# Minibinder substitutions against a Phycisphaerae Mrr domain protein

The target is a restriction endonuclease type IV Mrr domain-containing protein from Phycisphaerae.

Target sequence: MTPSDFGLDKFSHDLNPAIVGMIRAWQGDPELDRLYHRLQARKKRRGFLDSFAEALVALHARKRGCTISVEVPTPSGKTCDLLLERDGVKLYVHVKRLGGRKSNHHRLKISSRLRILECIPKPWIVKIRWKDGLDDESMQEFVTAAATFIETARLGDEHVVRNAKGIDIGGVKIMAPNDEKRVSLVIGLPTGFVDEAPRIARLLKRAQKQFMPKEANLILVCTPNFEGANDVGNALLGSYMERWDVNPEKGFRVAHGRGDDGFWQSNHMLESHMAGWFWLAPMYGDYQGKMWLRDGCDLPDDVVELAKDIFSME

Starting binder: MPWRRYYDFPFRTPDGDVVFVRPLAGDEIPPEAQRALDEAYRRYQEGRLSEAELLQAAFRIAREAARRAR

Backbone model:
Amino acid sequence: MTPSDFGLDKFSHDLNPAIVGMIRAWQGDPELDRLYHRLQARKKRRGFLDSFAEALVALHARKRGCTISVEVPTPSGKTCDLLLERDGVKLYVHVKRLGGRKSNHHRLKISSRLRILECIPKPWIVKIRWKDGLDDESMQEFVTAAATFIETARLGDEHVVRNAKGIDIGGVKIMAPNDEKRVSLVIGLPTGFVDEAPRIARLLKRAQKQFMPKEANLILVCTPNFEGANDVGNALLGSYMERWDVNPEKGFRVAHGRGDDGFWQSNHMLESHMAGWFWLAPMYGDYQGKMWLRDGCDLPDDVVELAKDIFSME
Amino acid sequence: MPWRRYYDFPFRTPDGDVVFVRPLAGDEIPPEAQRALDEAYRRYQEGRLSEAELLQAAFRIAREAARRAR
Repeated sequence: MTPSDFGLDKFSHDLNPAIVGMIRAWQGDPELDRLYHRLQARKKRRGFLDSFAEALVALHARKRGCTISVEVPTPSGKTCDLLLERDGVKLYVHVKRLGGRKSNHHRLKISSRLRILECIPKPWIVKIRWKDGLDDESMQEFVTAAATFIETARLGDEHVVRNAKGIDIGGVKIMAPNDEKRVSLVIGLPTGFVDEAPRIARLLKRAQKQFMPKEANLILVCTPNFEGANDVGNALLGSYMERWDVNPEKGFRVAHGRGDDGFWQSNHMLESHMAGWFWLAPMYGDYQGKMWLRDGCDLPDDVVELAKDIFSME
Repeated sequence: MPWRRYYDFPFRTPDGDVVFVRPLAGDEIPPEAQRALDEAYRRYQEGRLSEAELLQAAFRIAREAARRAR
């Protein structure tokens, strides 16, 4: 095995060096050695990040005074990611990472046609967006229209590009001056891009299949974006809904609630009582997370307090 | 030697946009640049930066990283 082709040696260059150093010290650690070696065996970034998310939870829990068991076998033949113990209280933790979609990952590469816009000699930061799924001809039409707009636009100007059928195929906005001689591009995702609650619901279902029976089980979902907490909340409790006053002179929210599409609104999910979210930033620092308790949770107070102490934002 | 790669700094604005700041630098984010981007994003989430100011900071951070990598 060539260490430079795997694990921390391959993937740690964009991670917090202090966190990586602490994880490297887990080699030979009675509790965490298996997780360290699993990290070191990862050949691909996706699998590495899945194990790294577990490692961050373990690191955080240890700082909070827990002892840790990793890869705990369950009667179903599956494993629980972490068992946390403190003061005689046991908490089984299942860590699920919301990964990038393969199509979303491939959109990190910017079309060479869009790079033409960066050649325009204007000192602007320009935000562009386009309709997902545009073919080559439509993308060229968008780029041509965007370039024309940018040549004469002023700060704050915005233009919607429409095709011959009047369909919005993209937009261009002059966001701010830059201190360069050429356009700097910001690329917006297509309108309506990404309600992650359905994907998170599938992660929750998979985690529940790994539960230790008759024990306190907590599902943690981590996301690369801080706003992912809203998607986790929607997945658990149902789609957030608002009703606005139909009387124009009031013009504000008069009701809010949840749809009936939540993970905890299923009769088949009755063993799930605790769930959480944490932010998996590229340069992970301090733990930032949120926790939810299901209505009617009758777990012992001591395990609920343990979970809150470790996984609620303070 | 001229740079052959760009930095892509994937972070999400409150409007749900994913920003790919791609100056004339490599495709890796140096750790110090990532920390600066995370801090700028935090200040923006706290209302201490406008979206315009966040974008200006992101491009400034990316260009400084590219200059240091030369």

All structures and outcomes here come from calculation, not from measurement.

## Design 1: arginine 35 to glutamate, arginine 42 to asparagine

In the binder's first helix, Arg35 rests against target Met283 and Arg42 grazes target Gln288. Do these arginines matter?

Prediction: Computed affinity is essentially unchanged, so the starting binder remains the current lead. The pose shifts and neither replacement holds a contact, suggesting that both arginines are dispensable.

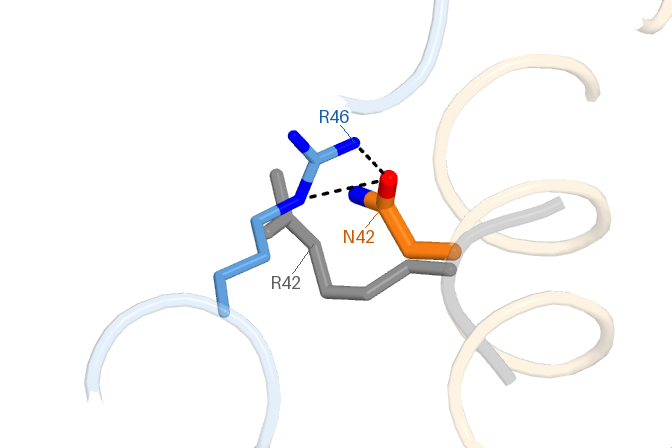
Arginine 42 to asparagine near target Arg46, with the old side chain gray, the new one orange and the target blue. Each close-up shows one of several predicted models, with close polar atoms joined by dashes; a bond that most other predictions lack is treated as absent in the text.

## Design 2: glutamate 28 to aspartate, leucine 55 to arginine

The binder's loop residue Glu28 has no lasting contact, while Leu55, in its second helix, nestles against target Ile125, Met175 and Val186. What happens when both change?

Prediction: The design underperforms severely in silico. No reliable pose emerges, probably because arginine brings a charge into a hydrophobic patch, although that substitution is not tested alone.

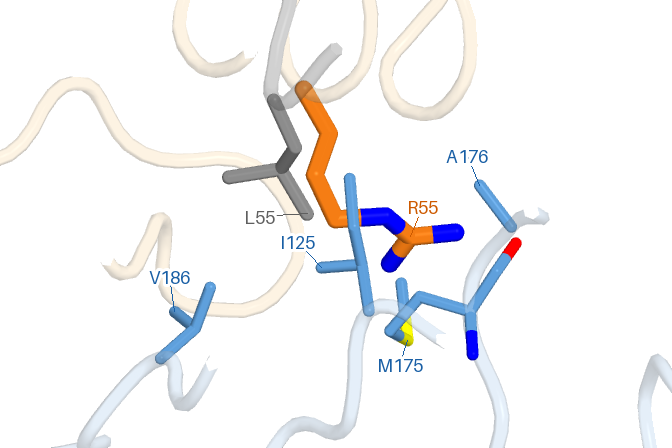
Leucine 55 to arginine, overlaid on the earlier pose beside target Ile125, Met175 and Val186.

## Design 3: aspartate 17 to glycine, phenylalanine 59 to lysine

Asp17, on the binder's second strand, forms a salt bridge with target Lys127. Phe59, in its second helix, covers target Ile125, Ser184 and Val186. How do glycine and lysine compare?

Prediction: The pair is expected to reduce affinity, and the binder's placement becomes uncertain. Lysine may suit this largely nonpolar surface poorly, while glycine gives up the salt bridge and may loosen the strand.

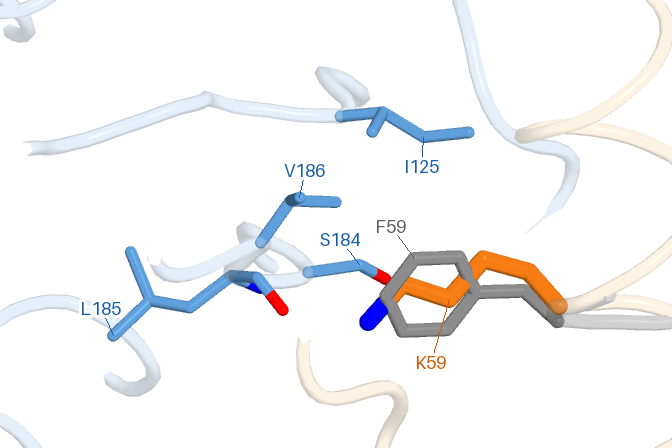
Phenylalanine 59 to lysine, overlaid on the earlier pose beside target Ile125, Ser184 and Val186.

## Design 4: aspartate 8 to leucine, valine 18 to asparagine

Asp8, on the binder's first strand, has no regular target partner, and Val18, on its second, leans on target Leu189. What follows from switching their polarities?

Prediction: The calculation favors this design, which becomes the current lead. Leu8 makes no stable contact, and Asn18 only brushes target Leu189 and Glu227. The shifted pose adds a salt bridge from binder Arg63 to target Asp179, but that also appears in design 1 without benefit, so the contacts leave the gain unexplained.

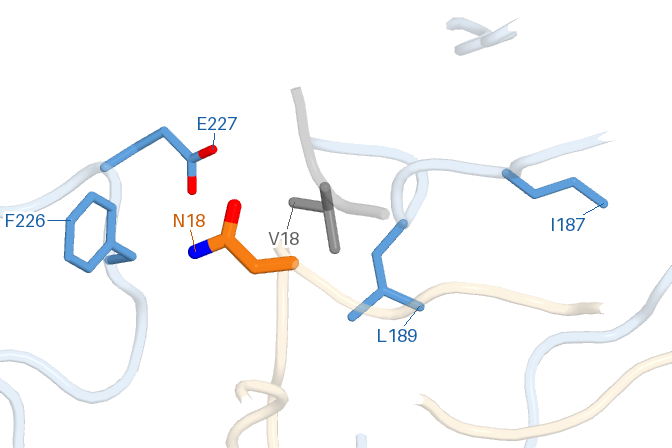
Valine 18 to asparagine with target Ile187, Leu189, Phe226 and Glu227.

## Design 5: leucine 8 to tyrosine, alanine 52 to valine

Binder Leu8 lacks a steady partner, and Ala52, in the second helix, just reaches target Met175 and Ala176. What does extra bulk do?

Prediction: Predicted affinity is much lower. Tyr8 meets target Leu108 and Val52 presses on target Ala176, but the pose shifts and binder Gln56 loses its packing against target Ile125 and Ala176. Branched valine may crowd the helix away from that surface.

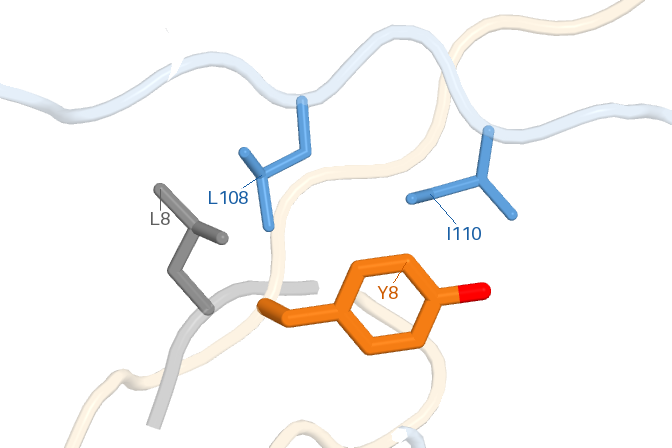
Leucine 8 to tyrosine with target Leu108 and Ile110.

## Design 6: aspartate 17 to leucine, valine 21 to tyrosine

On the binder's second strand, Asp17 now skims target Gly188, Leu189 and Thr191, while Val21 sits against target Ile187. Do larger side chains change anything?

Prediction: The design roughly ties in silico, and the current lead stays. Leu17 makes a backbone hydrogen bond with target Leu189, and Tyr21 spreads across target Ile110, Leu114, Arg115, Leu185 and Ile187. Binder Gln56 slips off target Ile125, which may offset these gains.

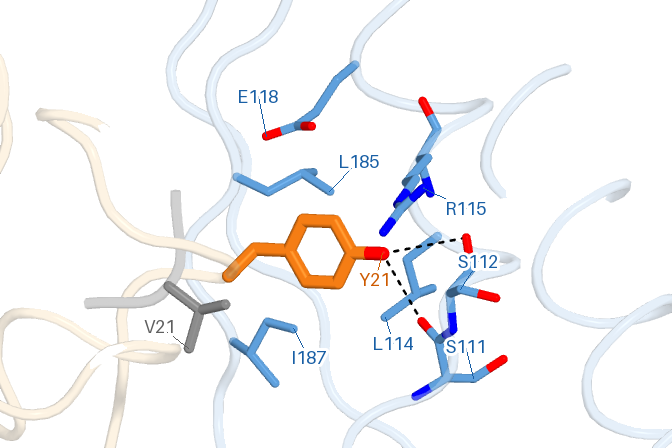
Valine 21 to tyrosine with target Leu114, Arg115, Leu185 and Ile187.

## Design 7: arginine 12 to tyrosine, arginine 63 to glutamine

The binder's first-strand Arg12 has no persistent contact, whereas its second-helix Arg63 forms salt bridges with target Asp179 and Glu180. How do neutral replacements fare?

Prediction: They are predicted to weaken binding. Tyr12 finds no partner, and Gln63 hydrogen-bonds to target Glu180, but both salt bridges disappear. This acidic target loop probably prefers a positive charge.

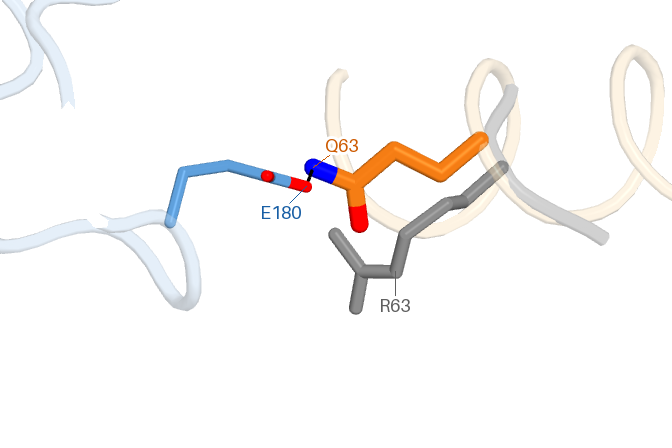
Arginine 63 to glutamine with target Glu180.

## Design 8: threonine 13 to leucine, alanine 52 to leucine

Thr13, on the binder's first strand, makes no regular contact, and Ala52 lightly touches target Met175 and Ala176. What does leucine do at both sites?

Prediction: This design is strongly disfavored by the calculation and yields no dependable pose. Together with design 5, it suggests limited room at binder position 52, though both carry a second substitution.

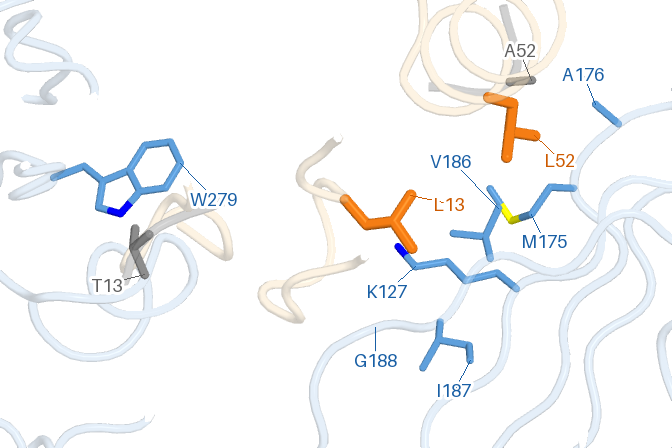
Threonine 13 to leucine and alanine 52 to leucine, overlaid on the earlier pose with target Lys127, Met175, Ala176 and Val186.

## Design 9: phenylalanine 20 to alanine, arginine 22 to methionine

Along the binder's second strand, Phe20 grazes target Val186 and Ile187, and Arg22 grazes target Leu185. What comes of removing the ring and the charge?

Prediction: The design outperforms the current lead in silico and replaces it. In a different pose, Ala20 brushes target Leu185 and Val186, and Met22 has no stable contact. Less bulk may let the strand settle against the target, but neither substitution can be credited alone.

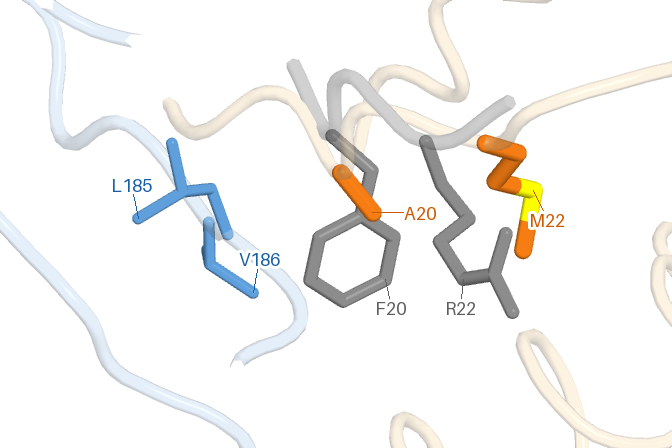
Phenylalanine 20 to alanine and arginine 22 to methionine with target Leu185 and Val186.

## Design 10: leucine 8 to proline, aspartate 17 to leucine

Binder Leu8 now lies against target Ile110, and binder Asp17 shares a backbone hydrogen bond with target Leu189. How do the strands take these substitutions?

Prediction: Predicted affinity is lower. The binder repositions, with Pro8 just reaching target Leu108 and Leu17 skimming target Gly188 and Leu189. Proline lacks a backbone NH and may disrupt the strand, although Leu17, tolerated in design 6, could also contribute here.

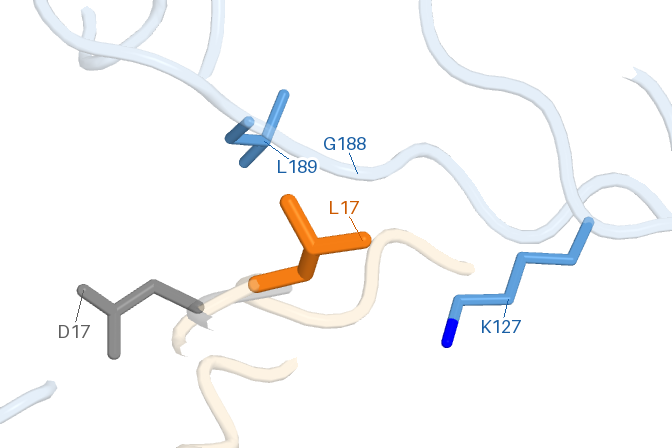
Aspartate 17 to leucine with target Lys127, Gly188 and Leu189.

## Design 11: arginine 4 to methionine, phenylalanine 59 to threonine

The binder's loop residue Arg4 has no lasting partner, while Phe59 still covers target Ile125, Ser184 and Val186. What is the effect of two smaller residues?

Prediction: They are expected to reduce affinity sharply. In a changed pose, Met4 contacts target Ser112 and Arg115, but Thr59 retains only target Ile125. As in design 3, losing the aromatic ring is a likely cause.

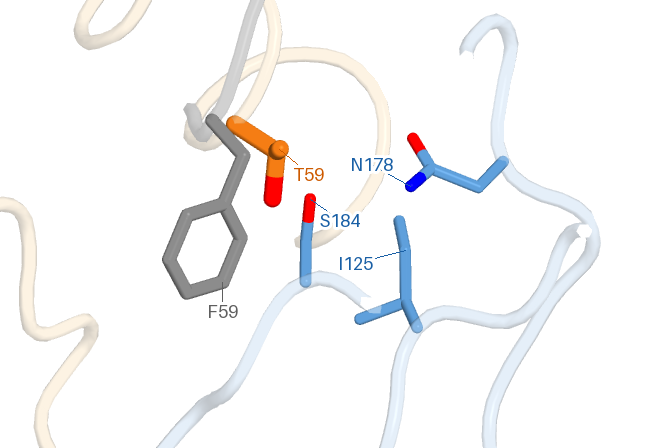
Phenylalanine 59 to threonine with target Ile125, Asn178 and Ser184.

## Design 12: valine 19 to leucine, glutamate 28 to glycine

Val19, on the binder's second strand, pairs its backbone with target Ile187 and touches target Leu189. Binder Glu28 remains unengaged. How does this combination fare?

Prediction: It is predicted to strengthen binding and becomes the current lead. Leu19 keeps both contacts and also reaches target Phe226. As the pose shifts, binder Arg5 forms a salt bridge with target Asp286, and binder Tyr7 and Leu8 engage target Gln288. Leucine's longer hydrophobic reach plausibly helps, though Gly28, still without contacts, might ease the loop.

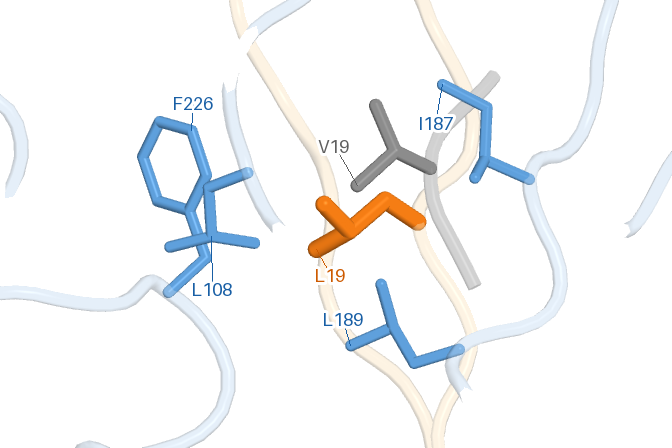
Valine 19 to leucine with target Leu108, Ile187, Leu189 and Phe226.

## Design 13: proline 14 to leucine, glutamate 46 to glutamine

Neither Pro14, between the binder's strands, nor Glu46, in its first helix, consistently touches the target. Does replacing them matter?

Prediction: The calculation heavily disfavors the pair. The binder docks differently, with Leu14 against target Leu15, Leu49, Leu280 and Pro282, and Gln46 against target Phe226. Proline may be needed to shape the turn that aligns the strands.

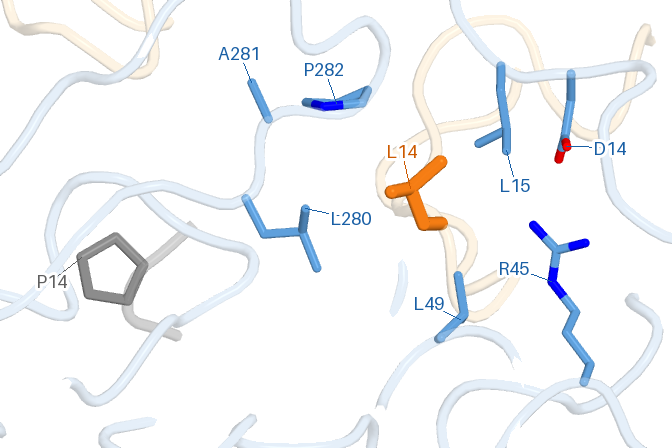
Proline 14 to leucine with target Leu15, Arg45, Leu49, Leu280 and Pro282.

## Design 14: aspartate 17 to glutamate, tyrosine 41 to glutamate

Binder Asp17 pairs its backbone with target Leu189 and sits near the like-charged target Glu227. Tyr41, in the binder's first helix, has no steady contact. What do two glutamates bring?

Prediction: The design underperforms by a wide margin in silico. Glu17 gains a salt bridge with target Lys127 but loses the backbone bond, Glu41 stays unengaged, and binder Trp3, Arg5 and Tyr6 each lose a contact. Altered strand pairing may be responsible, or Tyr41 may support the binder's fold.

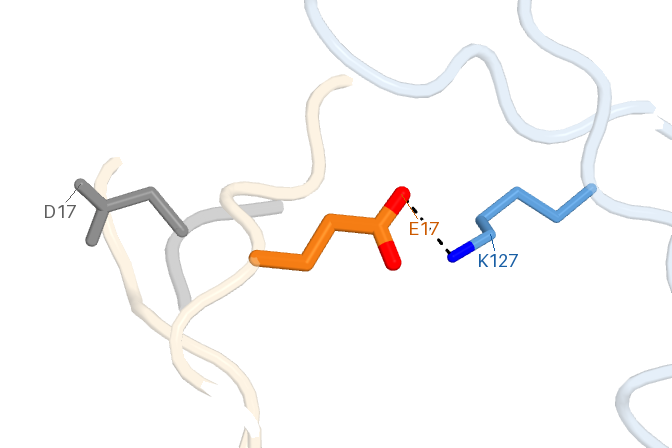
Aspartate 17 to glutamate with target Lys127.

## What this target wants from a binder

Design 12 is the best overall and far outperforms the starting binder in silico. It carries Leu8, Asn18, Leu19, Ala20, Met22 and Gly28.

Final binder: MPWRRYYLFPFRTPDGDNLAVMPLAGDGIPPEAQRALDEAYRRYQEGRLSEAELLQAAFRIAREAARRAR

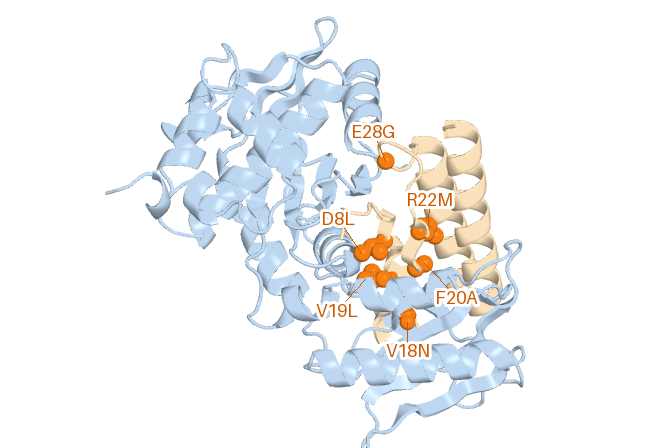
The final complex, with the target pale blue, the binder pale orange and the substituted side chains as orange spheres.

The predictions favor a binder strand whose residues 17, 19 and 21 pair backbones with target Leu189, Ile187 and Leu185. Hydrophobic side chains accompany that pairing, with binder Leu19 reaching target Phe226 and binder Leu8 meeting target Ile110 and Trp279.

On the binder's second helix, they favor hydrophobic Leu55 and aromatic Phe59 over target Ile125 and Val186, and positive Arg63 beside target Asp179 and Glu180. Binder Glu51 and Arg60 add modelled salt bridges to target Lys127 and Asp179, though neither position is varied.

Because substitutions come in pairs, individual effects remain inferences. Still, the predictions argue against charged or small polar residues on the hydrophobic patch, extra bulk at binder position 52, proline at position 8, and replacing binder Pro14.